# Nanobody mutations against a Paenibacillus phage protein

The starting design is a 120-residue nanobody (VHH) that rests its three CDR loops on a largely helical phage protein from Paenibacillus. The target sequence may represent a single domain of that protein.

Target: MSIDGIEELSNSRLNEIKENVRNLENNRSVSFDEMFNSYFMTRFTNFESIDEFFDRSGFNADTEEDFEAIHREELDAYVAKQTKFDSWEEMVGKATEEYIFKLLGF

Starting design: QVQLQESGGGLVQAGGSLRLSCAASGSNFVIVSMGWYRQAPGKQRELLASIIIGDLLIYADSVKDRFTISRDNAKNTVYLQINSLKPEDTAVYYCNSLVQSFTGRFESYWGQGTQVTVSS

Structure prediction before any mutation:
Amino acid sequence: MSIDGIEELSNSRLNEIKENVRNLENNRSVSFDEMFNSYFMTRFTNFESIDEFFDRSGFNADTEEDFEAIHREELDAYVAKQTKFDSWEEMVGKATEEYIFKLLGF
Amino acid sequence: QVQLQESGGGLVQAGGSLRLSCAASGSNFVIVSMGWYRQAPGKQRELLASIIIGDLLIYADSVKDRFTISRDNAKNTVYLQINSLKPEDTAVYYCNSLVQSFTGRFESYWGQGTQVTVSS
Repeated sequence: MSIDGIEELSNSRLNEIKENVRNLENNRSVSFDEMFNSYFMTRFTNFESIDEFFDRSGFNADTEEDFEAIHREELDAYVAKQTKFDSWEEMVGKATEEYIFKLLGF
Repeated sequence: QVQLQESGGGLVQAGGSLRLSCAASGSNFVIVSMGWYRQAPGKQRELLASIIIGDLLIYADSVKDRFTISRDNAKNTVYLQINSLKPEDTAVYYCNSLVQSFTGRFESYWGQGTQVTVSS
């Protein structure tokens, strides 16, 4: 028997979730450290932090422009080698999902 | 950069149904939510339904019995089935998406809108 009751929410809880989603639109950004926290990194990757992940890669990811300049195929290959994911997109997707659920109180 | 394209609007008689589609395109983002709003002339835009990452569904109370949101993950496409349409449902229907860039920024995007007109 599963004890995961996340899908059955009260009206009060659903209204709180709606408000939290609106607040994300106002906040605009989240740091890599906050999104790829230690709990995420140790479960899904060979590293303890996102900083270690990038330090070992040799990629420059200090700014959004620097990150966007990284060759996507090279980043995806590094992710596939060093994590449980096949691509950076998949890794971000899982981290984002966990971050949003945590923010919403799950 | 994300672009949203709505389709499926049109003219329908009262009591009829339409299925609206919104396809997201672009690269280097994760969709956090996709949802539907509508705006009738002279009125404020109102939220109808949204689907959040992890398949959480939110509906406005006014439409929860008649509208159903769903998605096709493989196509980055969300659908709004709108049933038992009434003349007061006449509006421009807009898709909205909250996305997170691969660098962690949250950004909101809107489609161009699709007209739904319900005749009596």

Numbering runs sequentially along each chain, without an antibody numbering scheme. All structures and binding effects here are computed, and none has been tested by experiment.

Binder Val30 and Val32 in CDR1 and Ile53 in CDR2 lie along the target helix that includes Val92, Thr96 and Ile100. In CDR3, binder Gly104 and Phe106 form backbone hydrogen bonds with the target loop at Val30 and Arg28, respectively. Binder Phe102 meets target Trp88, Glu89 and Val92, while binder Leu98 rests on target Leu24 and Glu25.

## Ser33Thr

Predicted affinity rises with Ser33Thr in CDR1. The serine has no consistent target contact, whereas threonine just reaches target Val21 on a helix. Its extra methyl group may offer the valine a little nonpolar surface. This becomes the best design so far, on which the next is built.

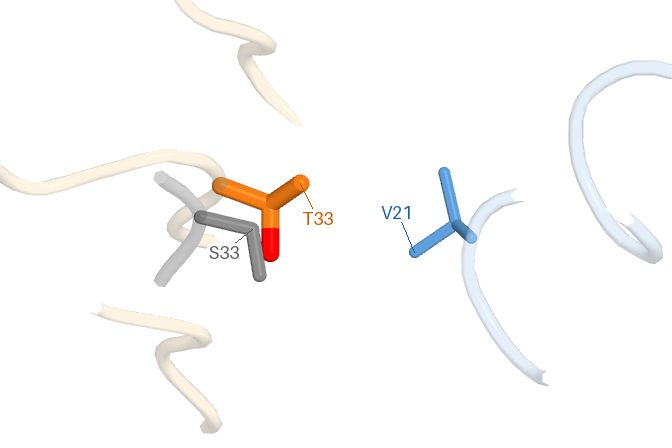
Ser33Thr beside target Val21, with the old side chain in gray, the new one in orange and the target residue in blue. In every panel, a dashed line is a polar contact in that particular model; the discussion ignores those that don't recur across predictions.

## Arg105Tyr

With Arg105Tyr in CDR3, predicted affinity falls. Arginine brushes target Asn27, Arg28, Ser29 and Glu64, while tyrosine settles against Ser29 alone. Elsewhere, binder Phe106 loses target Leu24, although binder Asp61 gains a salt bridge to target Lys18 and binder Gln100 reaches target Met35. Losing the leucine contact and a positive charge near Glu64 may outweigh those gains. Arginine stays.

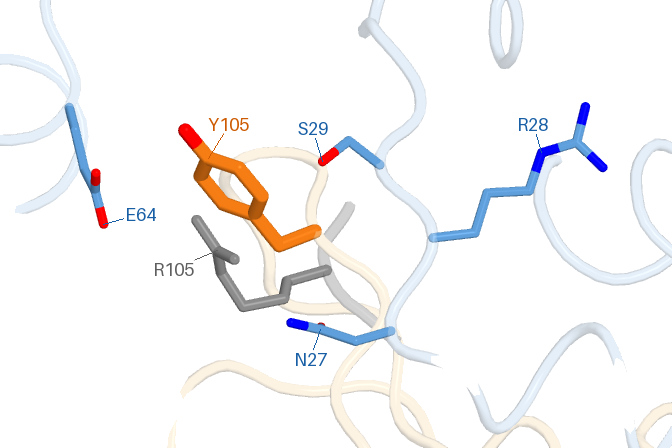
Arg105Tyr with target Asn27, Arg28, Ser29 and Glu64.

## Ser101Thr

Ser101Thr in CDR3 leaves predicted affinity about the same. Neither residue makes lasting contact with the target, so the added methyl group appears to have nothing to engage. The mutation is not adopted from this design.

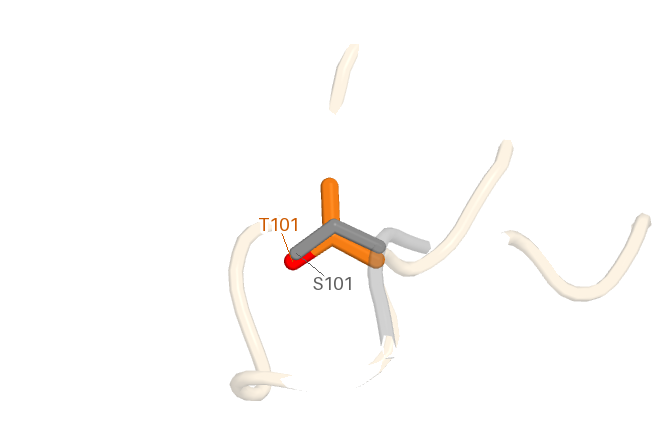
Ser101Thr, with no target residue near enough to be drawn.

## Phe102Ser

Predicted affinity falls sharply when CDR3 carries Phe102Ser. The phenyl ring lies against target Trp88 and Glu89, and the serine design cannot be placed reliably on the target. Its contacts are therefore unknown, but a small polar side chain is unlikely to replace a ring's broad contact with tryptophan. Phenylalanine is retained.

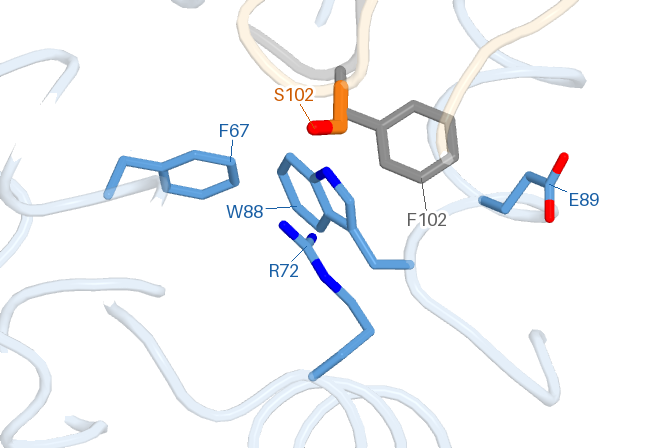
Phe102Ser with target Phe67, Arg72, Trp88 and Glu89.

## Thr33Val

Thr33Val in CDR1 makes no appreciable difference to predicted affinity. Replacing the hydroxyl with a methyl gives fuller contact with target Val21, while binder Phe106 loses its packing against target Arg28. Threonine and valine both branch at the beta carbon, and that shared shape may matter more here than polarity. The best design so far keeps threonine.

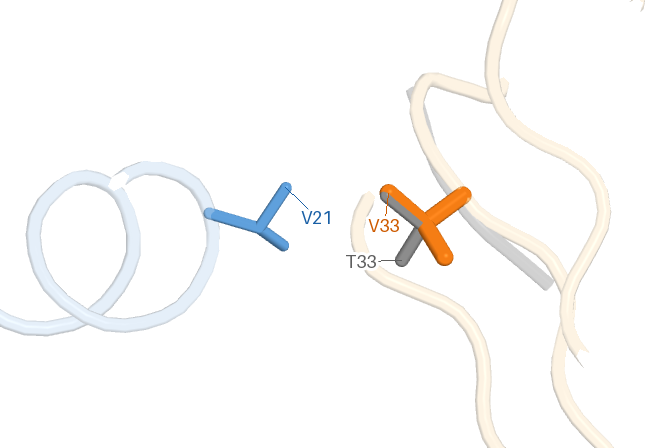
Thr33Val next to target Val21.

## Ile51Met + Leu57Trp

Predicted affinity holds roughly steady with Ile51Met + Leu57Trp in CDR2. Binder position 51 has no regular target partner before or after, and tryptophan at 57 touches target Asp4 just as leucine does. The larger ring seems to gain little beside this charged loop residue. Neither mutation is carried forward.

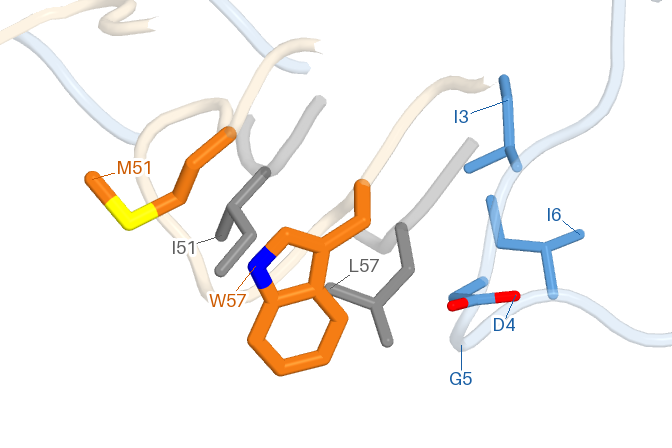
Ile51Met + Leu57Trp with target Ile3, Asp4, Gly5 and Ile6.

## Tyr59Trp + Phe106Trp

Combining Tyr59Trp in CDR2 with Phe106Trp in CDR3 makes predicted affinity fall. Binder Trp106 keeps contact with target Leu24, Arg28, Val30 and Ile100 and adds Tyr99, but the backbone hydrogen bond to Arg28 disappears. Binder Trp59 gains a backbone hydrogen bond to target Lys18, where tyrosine has no stable contact. Binder Ile53 also gains target Gly93, and binder Leu98 loses target Glu25.

The bulkier ring at 106 may disturb the backbone pairing, though the two mutations cannot be judged separately. Both are dropped.

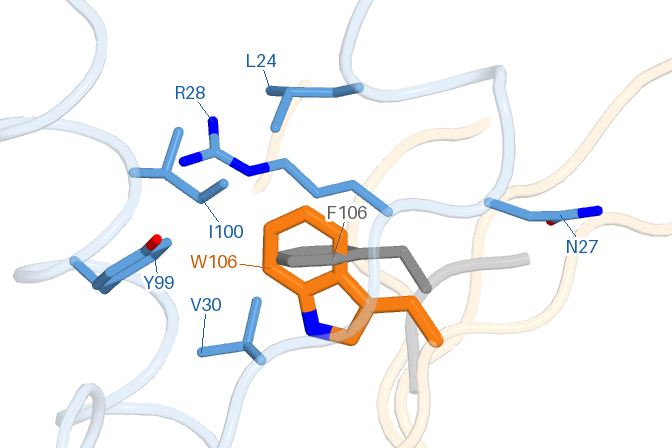
Phe106Trp among target Leu24, Asn27, Arg28, Val30, Tyr99 and Ile100.

## Ile53Lys

Ile53Lys in CDR2 brings a large fall in predicted affinity. Isoleucine sits against the target helix at Thr96, Glu97 and Ile100, and with lysine no dependable arrangement of the complex emerges. Although Glu97 offers an opposite charge, a long, flexible, charged side chain probably fits this patch poorly. Isoleucine stays.

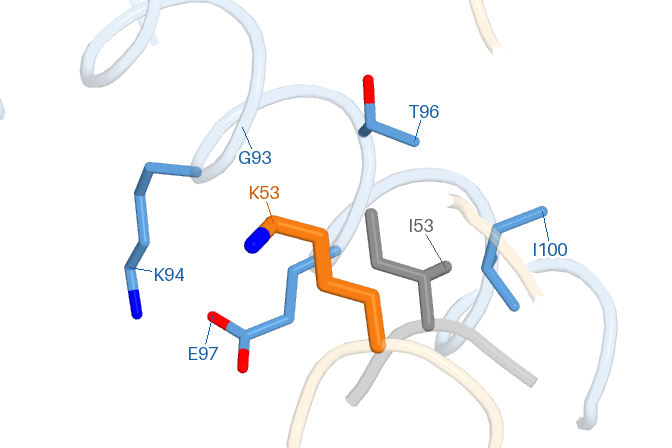
Ile53Lys with target Gly93, Lys94, Thr96, Glu97 and Ile100.

## Ile53Val

Predicted affinity falls steeply with Ile53Val. Valine preserves the contacts with target Glu97 and Ile100 but, being one carbon smaller, no longer reaches Thr96. Such a large cost for a conservative mutation suggests that the site needs to be filled precisely. Valine is not kept.

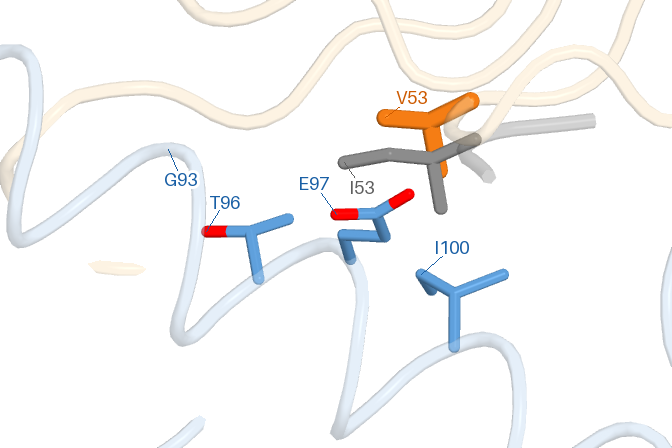
Ile53Val with target Gly93, Thr96, Glu97 and Ile100.

## Phe102Arg + Thr103Gly

For Phe102Arg + Thr103Gly in CDR3, predicted affinity falls a long way. In the best design so far, the phenyl ring meets target Trp88 and Glu89, while the threonine touches target Phe67 and hydrogen-bonds to Glu64. The new complex is too uncertain to interpret. Losing the ring, losing the hydrogen bond and loosening the loop with glycine could all contribute. Both mutations are discarded.

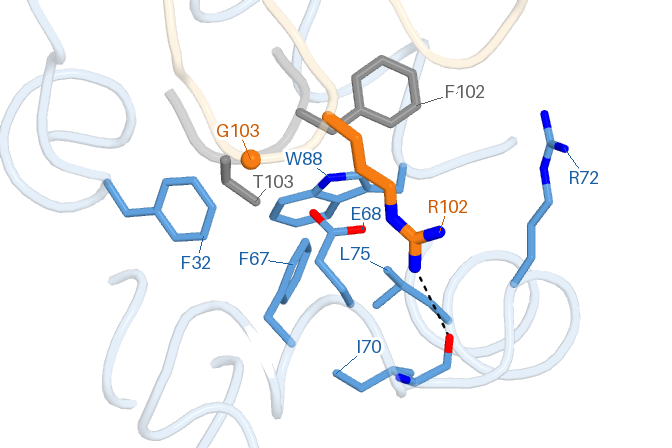
Phe102Arg + Thr103Gly with target residues including Phe32, Phe67, Glu68, Arg72 and Trp88.

## Ile53Leu

With Ile53Leu in CDR2, predicted affinity falls sharply. Leucine retains target Glu97 and Ile100 but trades Thr96 for Phe101, and binder Ile58 picks up target Ile17. Leucine matches isoleucine in size and differs in branching, so shape is the likely issue. Both leucine and valine miss Thr96, which points to that contact as important. Isoleucine again remains.

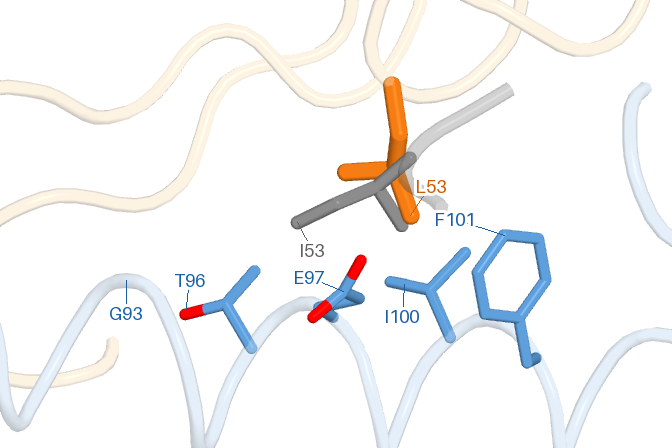
Ile53Leu with target Gly93, Thr96, Glu97, Ile100 and Phe101.

## Gly54Arg + Ser108Ile

A large fall in predicted affinity follows Gly54Arg + Ser108Ile, in CDR2 and CDR3. The glycine grazes target Glu97 and Phe101, and the serine rests against target Glu25. The new design has no trustworthy placement. Arginine may crowd the helix, or isoleucine may suit the acidic Glu25 poorly, but the cause is unresolved. Neither is kept.

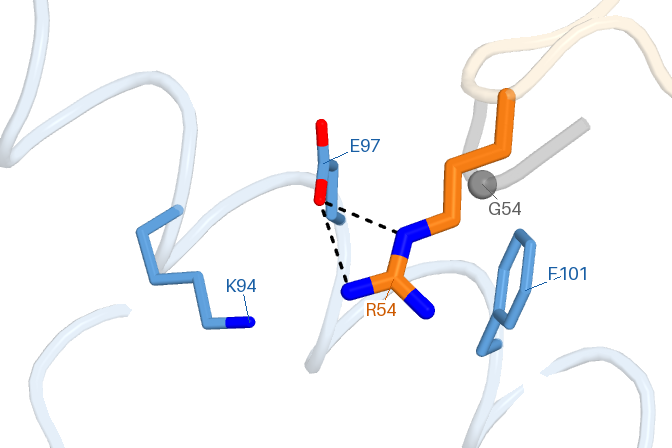
Gly54Arg with target Lys94, Glu97 and Phe101.

## Tyr59Val

Predicted affinity is essentially unchanged by Tyr59Val in CDR2. Neither side chain consistently touches the target, which probably explains why removing the ring costs so little. The best design so far retains tyrosine.

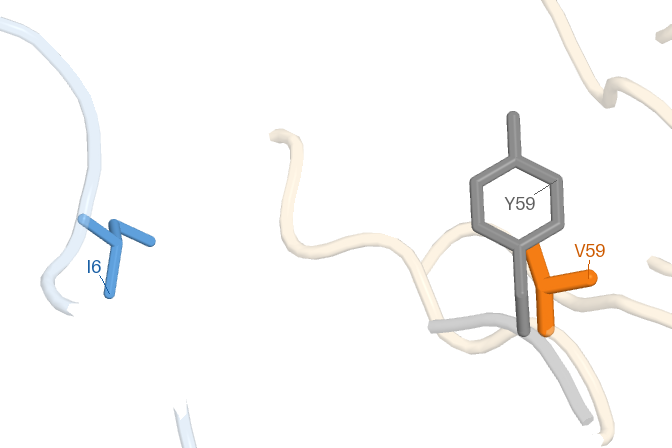
Tyr59Val with target Ile6.

## Phe102Tyr

Phe102Tyr in CDR3 causes predicted affinity to fall. Tyrosine keeps the contacts with target Trp88 and Glu89 and adds a hydrogen bond to Glu89, so the contacts alone do not explain the loss. Stripping water from the hydroxyl may cost more than the bond returns. The fall is smaller than with serine, consistent with a benefit from the ring. Phenylalanine stays.

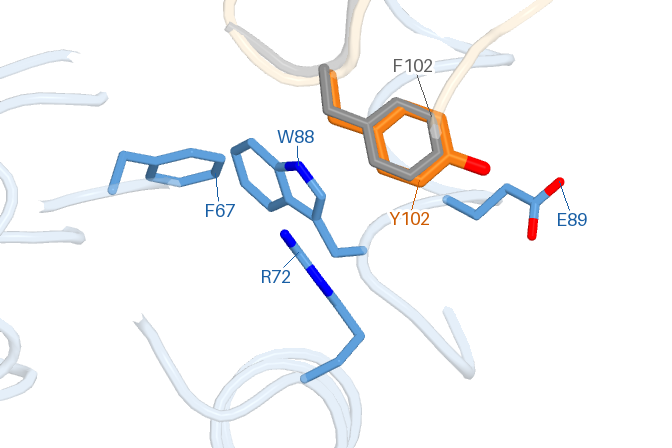
Phe102Tyr with target Phe67, Arg72, Trp88 and Glu89.

## Ser101Thr + Gly104Leu

Predicted affinity rises with Ser101Thr + Gly104Leu in CDR3. Leucine preserves glycine's backbone hydrogen bond with target Val30 and adds side-chain contact with target Phe32, Met35 and Phe36. Binder Thr103 also gains target Glu68, while binder position 101 still has no steady partner.

Since Ser101Thr alone makes little difference, leucine is the likely source of the gain, apparently by filling a hydrophobic pocket that glycine leaves empty. Both mutations enter the best design so far.

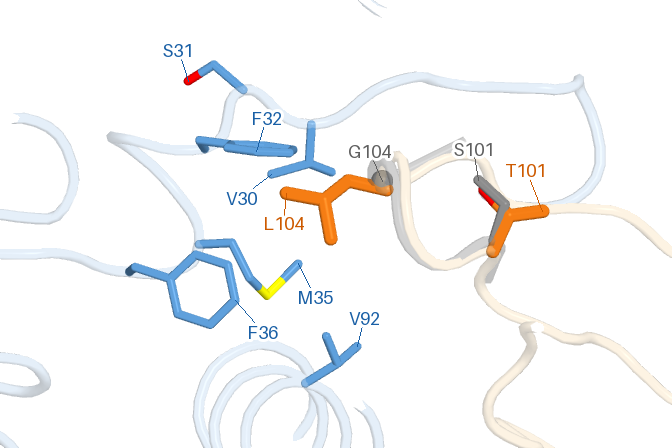
Ser101Thr + Gly104Leu with target Val30, Ser31, Phe32, Met35, Phe36 and Val92.

## Leu98Phe + Glu107Asp

When CDR3 takes Leu98Phe + Glu107Asp, predicted affinity falls. Phenylalanine meets target Leu24 and Glu25 just as leucine does, and neither acidic residue at binder position 107 holds a target contact. The contacts thus give no clear reason. The ring may fit the helix less well, or the shorter aspartate may alter the loop. Both mutations are left behind.

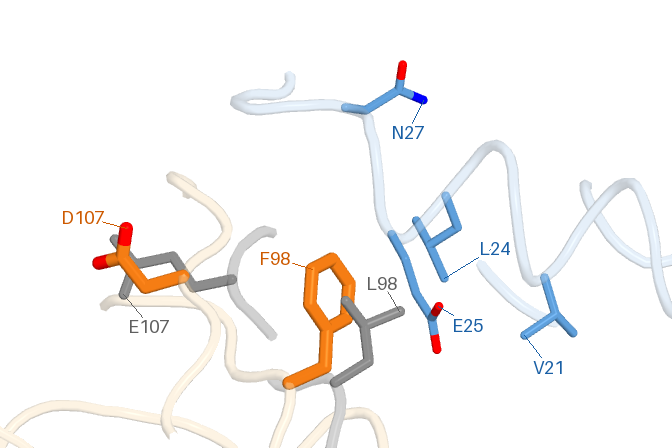
Leu98Phe + Glu107Asp with target Val21, Leu24, Glu25 and Asn27.

## Phe106Leu

Predicted affinity falls with Phe106Leu in CDR3. Leucine maintains the backbone hydrogen bond to target Arg28 and the contacts with Arg28 and Val30, but loses target Leu24 and Ile100. The hydrogen bond from binder Gln100 to target Thr96 also goes, while new ones link binder Tyr37 to target Glu25 and binder Ser108 to target Asn27. Leucine seems too small to span the two target helices as the ring does, and it is not kept.

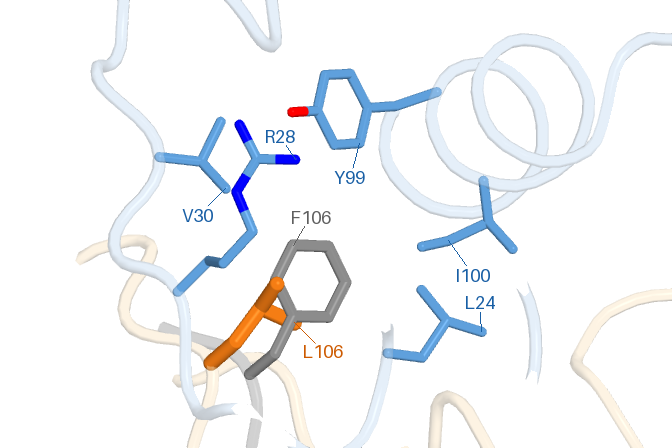
Phe106Leu with target Leu24, Arg28, Val30, Tyr99 and Ile100.

## Gln100Ile

With Gln100Ile in CDR3, predicted affinity rises sharply. Glutamine touches target Thr96 and hydrogen-bonds to it. Isoleucine keeps the contact without the bond, and binder Leu104 now also reaches target Val92. With target Val30, Met35 and Val92 nearby, the surroundings are largely nonpolar and probably suit a branched hydrocarbon better than an amide. This becomes the best design so far.

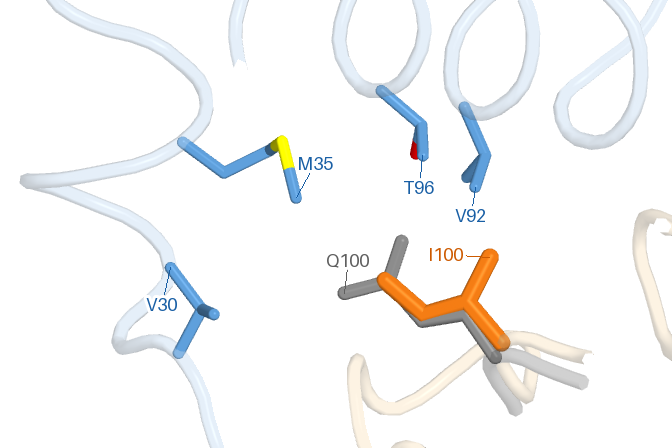
Gln100Ile with target Val30, Met35, Val92 and Thr96.

## Phe29Met + Phe106Ile

Phe29Met + Phe106Ile, in CDR1 and CDR3, leads to a fall in predicted affinity. Methionine gives up binder Phe29's faint contact with target Glu89. Binder Ile106 keeps the backbone hydrogen bond and the contacts with target Leu24 and Val30, but loses target Ile100 and lies along the loop from Asn27 to Ser29.

Other contacts shift too. Binder Ile100 moves from target Thr96 to Met35, and binder Val30 gains Thr96. Binder Ile58 moves from target Leu14 to Lys18, which binder Leu47 releases. The loss of target Ile100 echoes Phe106Leu, although Phe29Met may share responsibility. Neither mutation is retained.

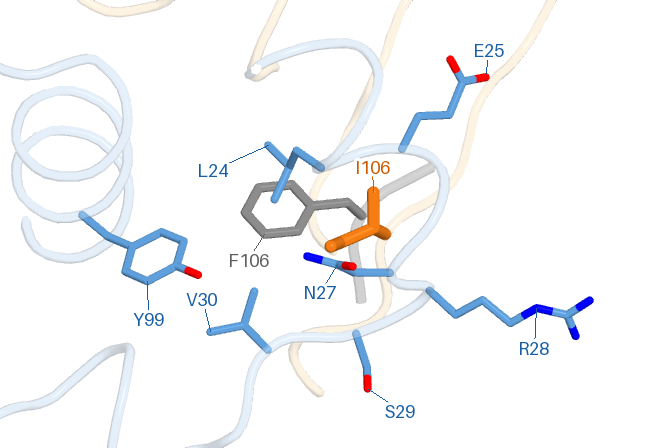
Phe106Ile with target residues including Leu24, Asn27, Arg28, Ser29 and Val30.

## Ser33Thr + Gln100Ile + Ser101Thr + Gly104Leu

The best design overall carries these four mutations. Its predicted affinity is far above that of the starting design, and its interface is modeled with confidence.

Final design: QVQLQESGGGLVQAGGSLRLSCAASGSNFVIVTMGWYRQAPGKQRELLASIIIGDLLIYADSVKDRFTISRDNAKNTVYLQINSLKPEDTAVYYCNSLVITFTLRFESYWGQGTQVTVSS

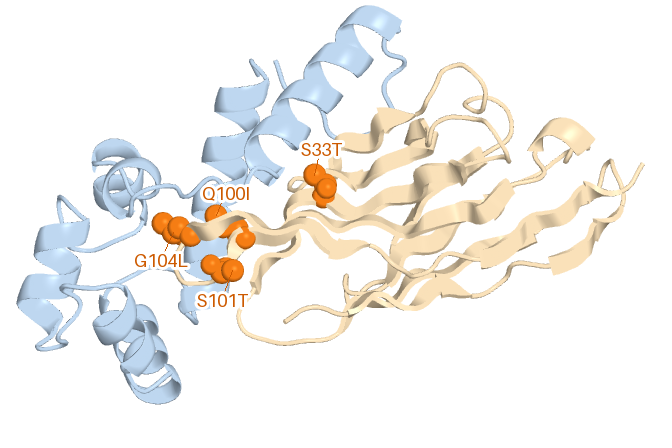
The whole final complex, with the target in pale blue, the binder in pale orange and the side chains that differ from the start as orange spheres.

## What this target wants from a binder

The predictions favor a CDR3 that pairs its backbone with target Arg28 and Val30 and fills the neighboring nonpolar surfaces. Leucine at binder position 104 reaches target Phe32, Met35 and Phe36. Isoleucine at binder position 100, against target Thr96, gives the largest predicted gain despite sacrificing a hydrogen bond.

Three starting binder residues appear to need their particular shapes: Ile53 against target Thr96, Glu97 and Ile100; Phe102 against target Trp88 and Glu89; and Phe106 across target Leu24, Val30 and Ile100. Around this core, the predictions favor threonine or valine at binder position 33, facing target Val21. They also support keeping binder Arg105, which forms a salt bridge with target Glu64 in the final model. Binder Gly54, Leu98, Thr103 and Ser108 are reasonable to preserve, though the evidence comes only from paired mutations.

The modeled outcomes argue against lysine, valine or leucine at binder position 53, a polar or hydroxyl-bearing replacement at 102, and an aliphatic residue, or possibly a larger ring, at 106. Binder positions 51, 57, 59 and 101 show little to gain. An added contact or hydrogen bond does not by itself raise predicted affinity, and the gains here accompany extra nonpolar contact that leaves the core and its backbone pairing intact.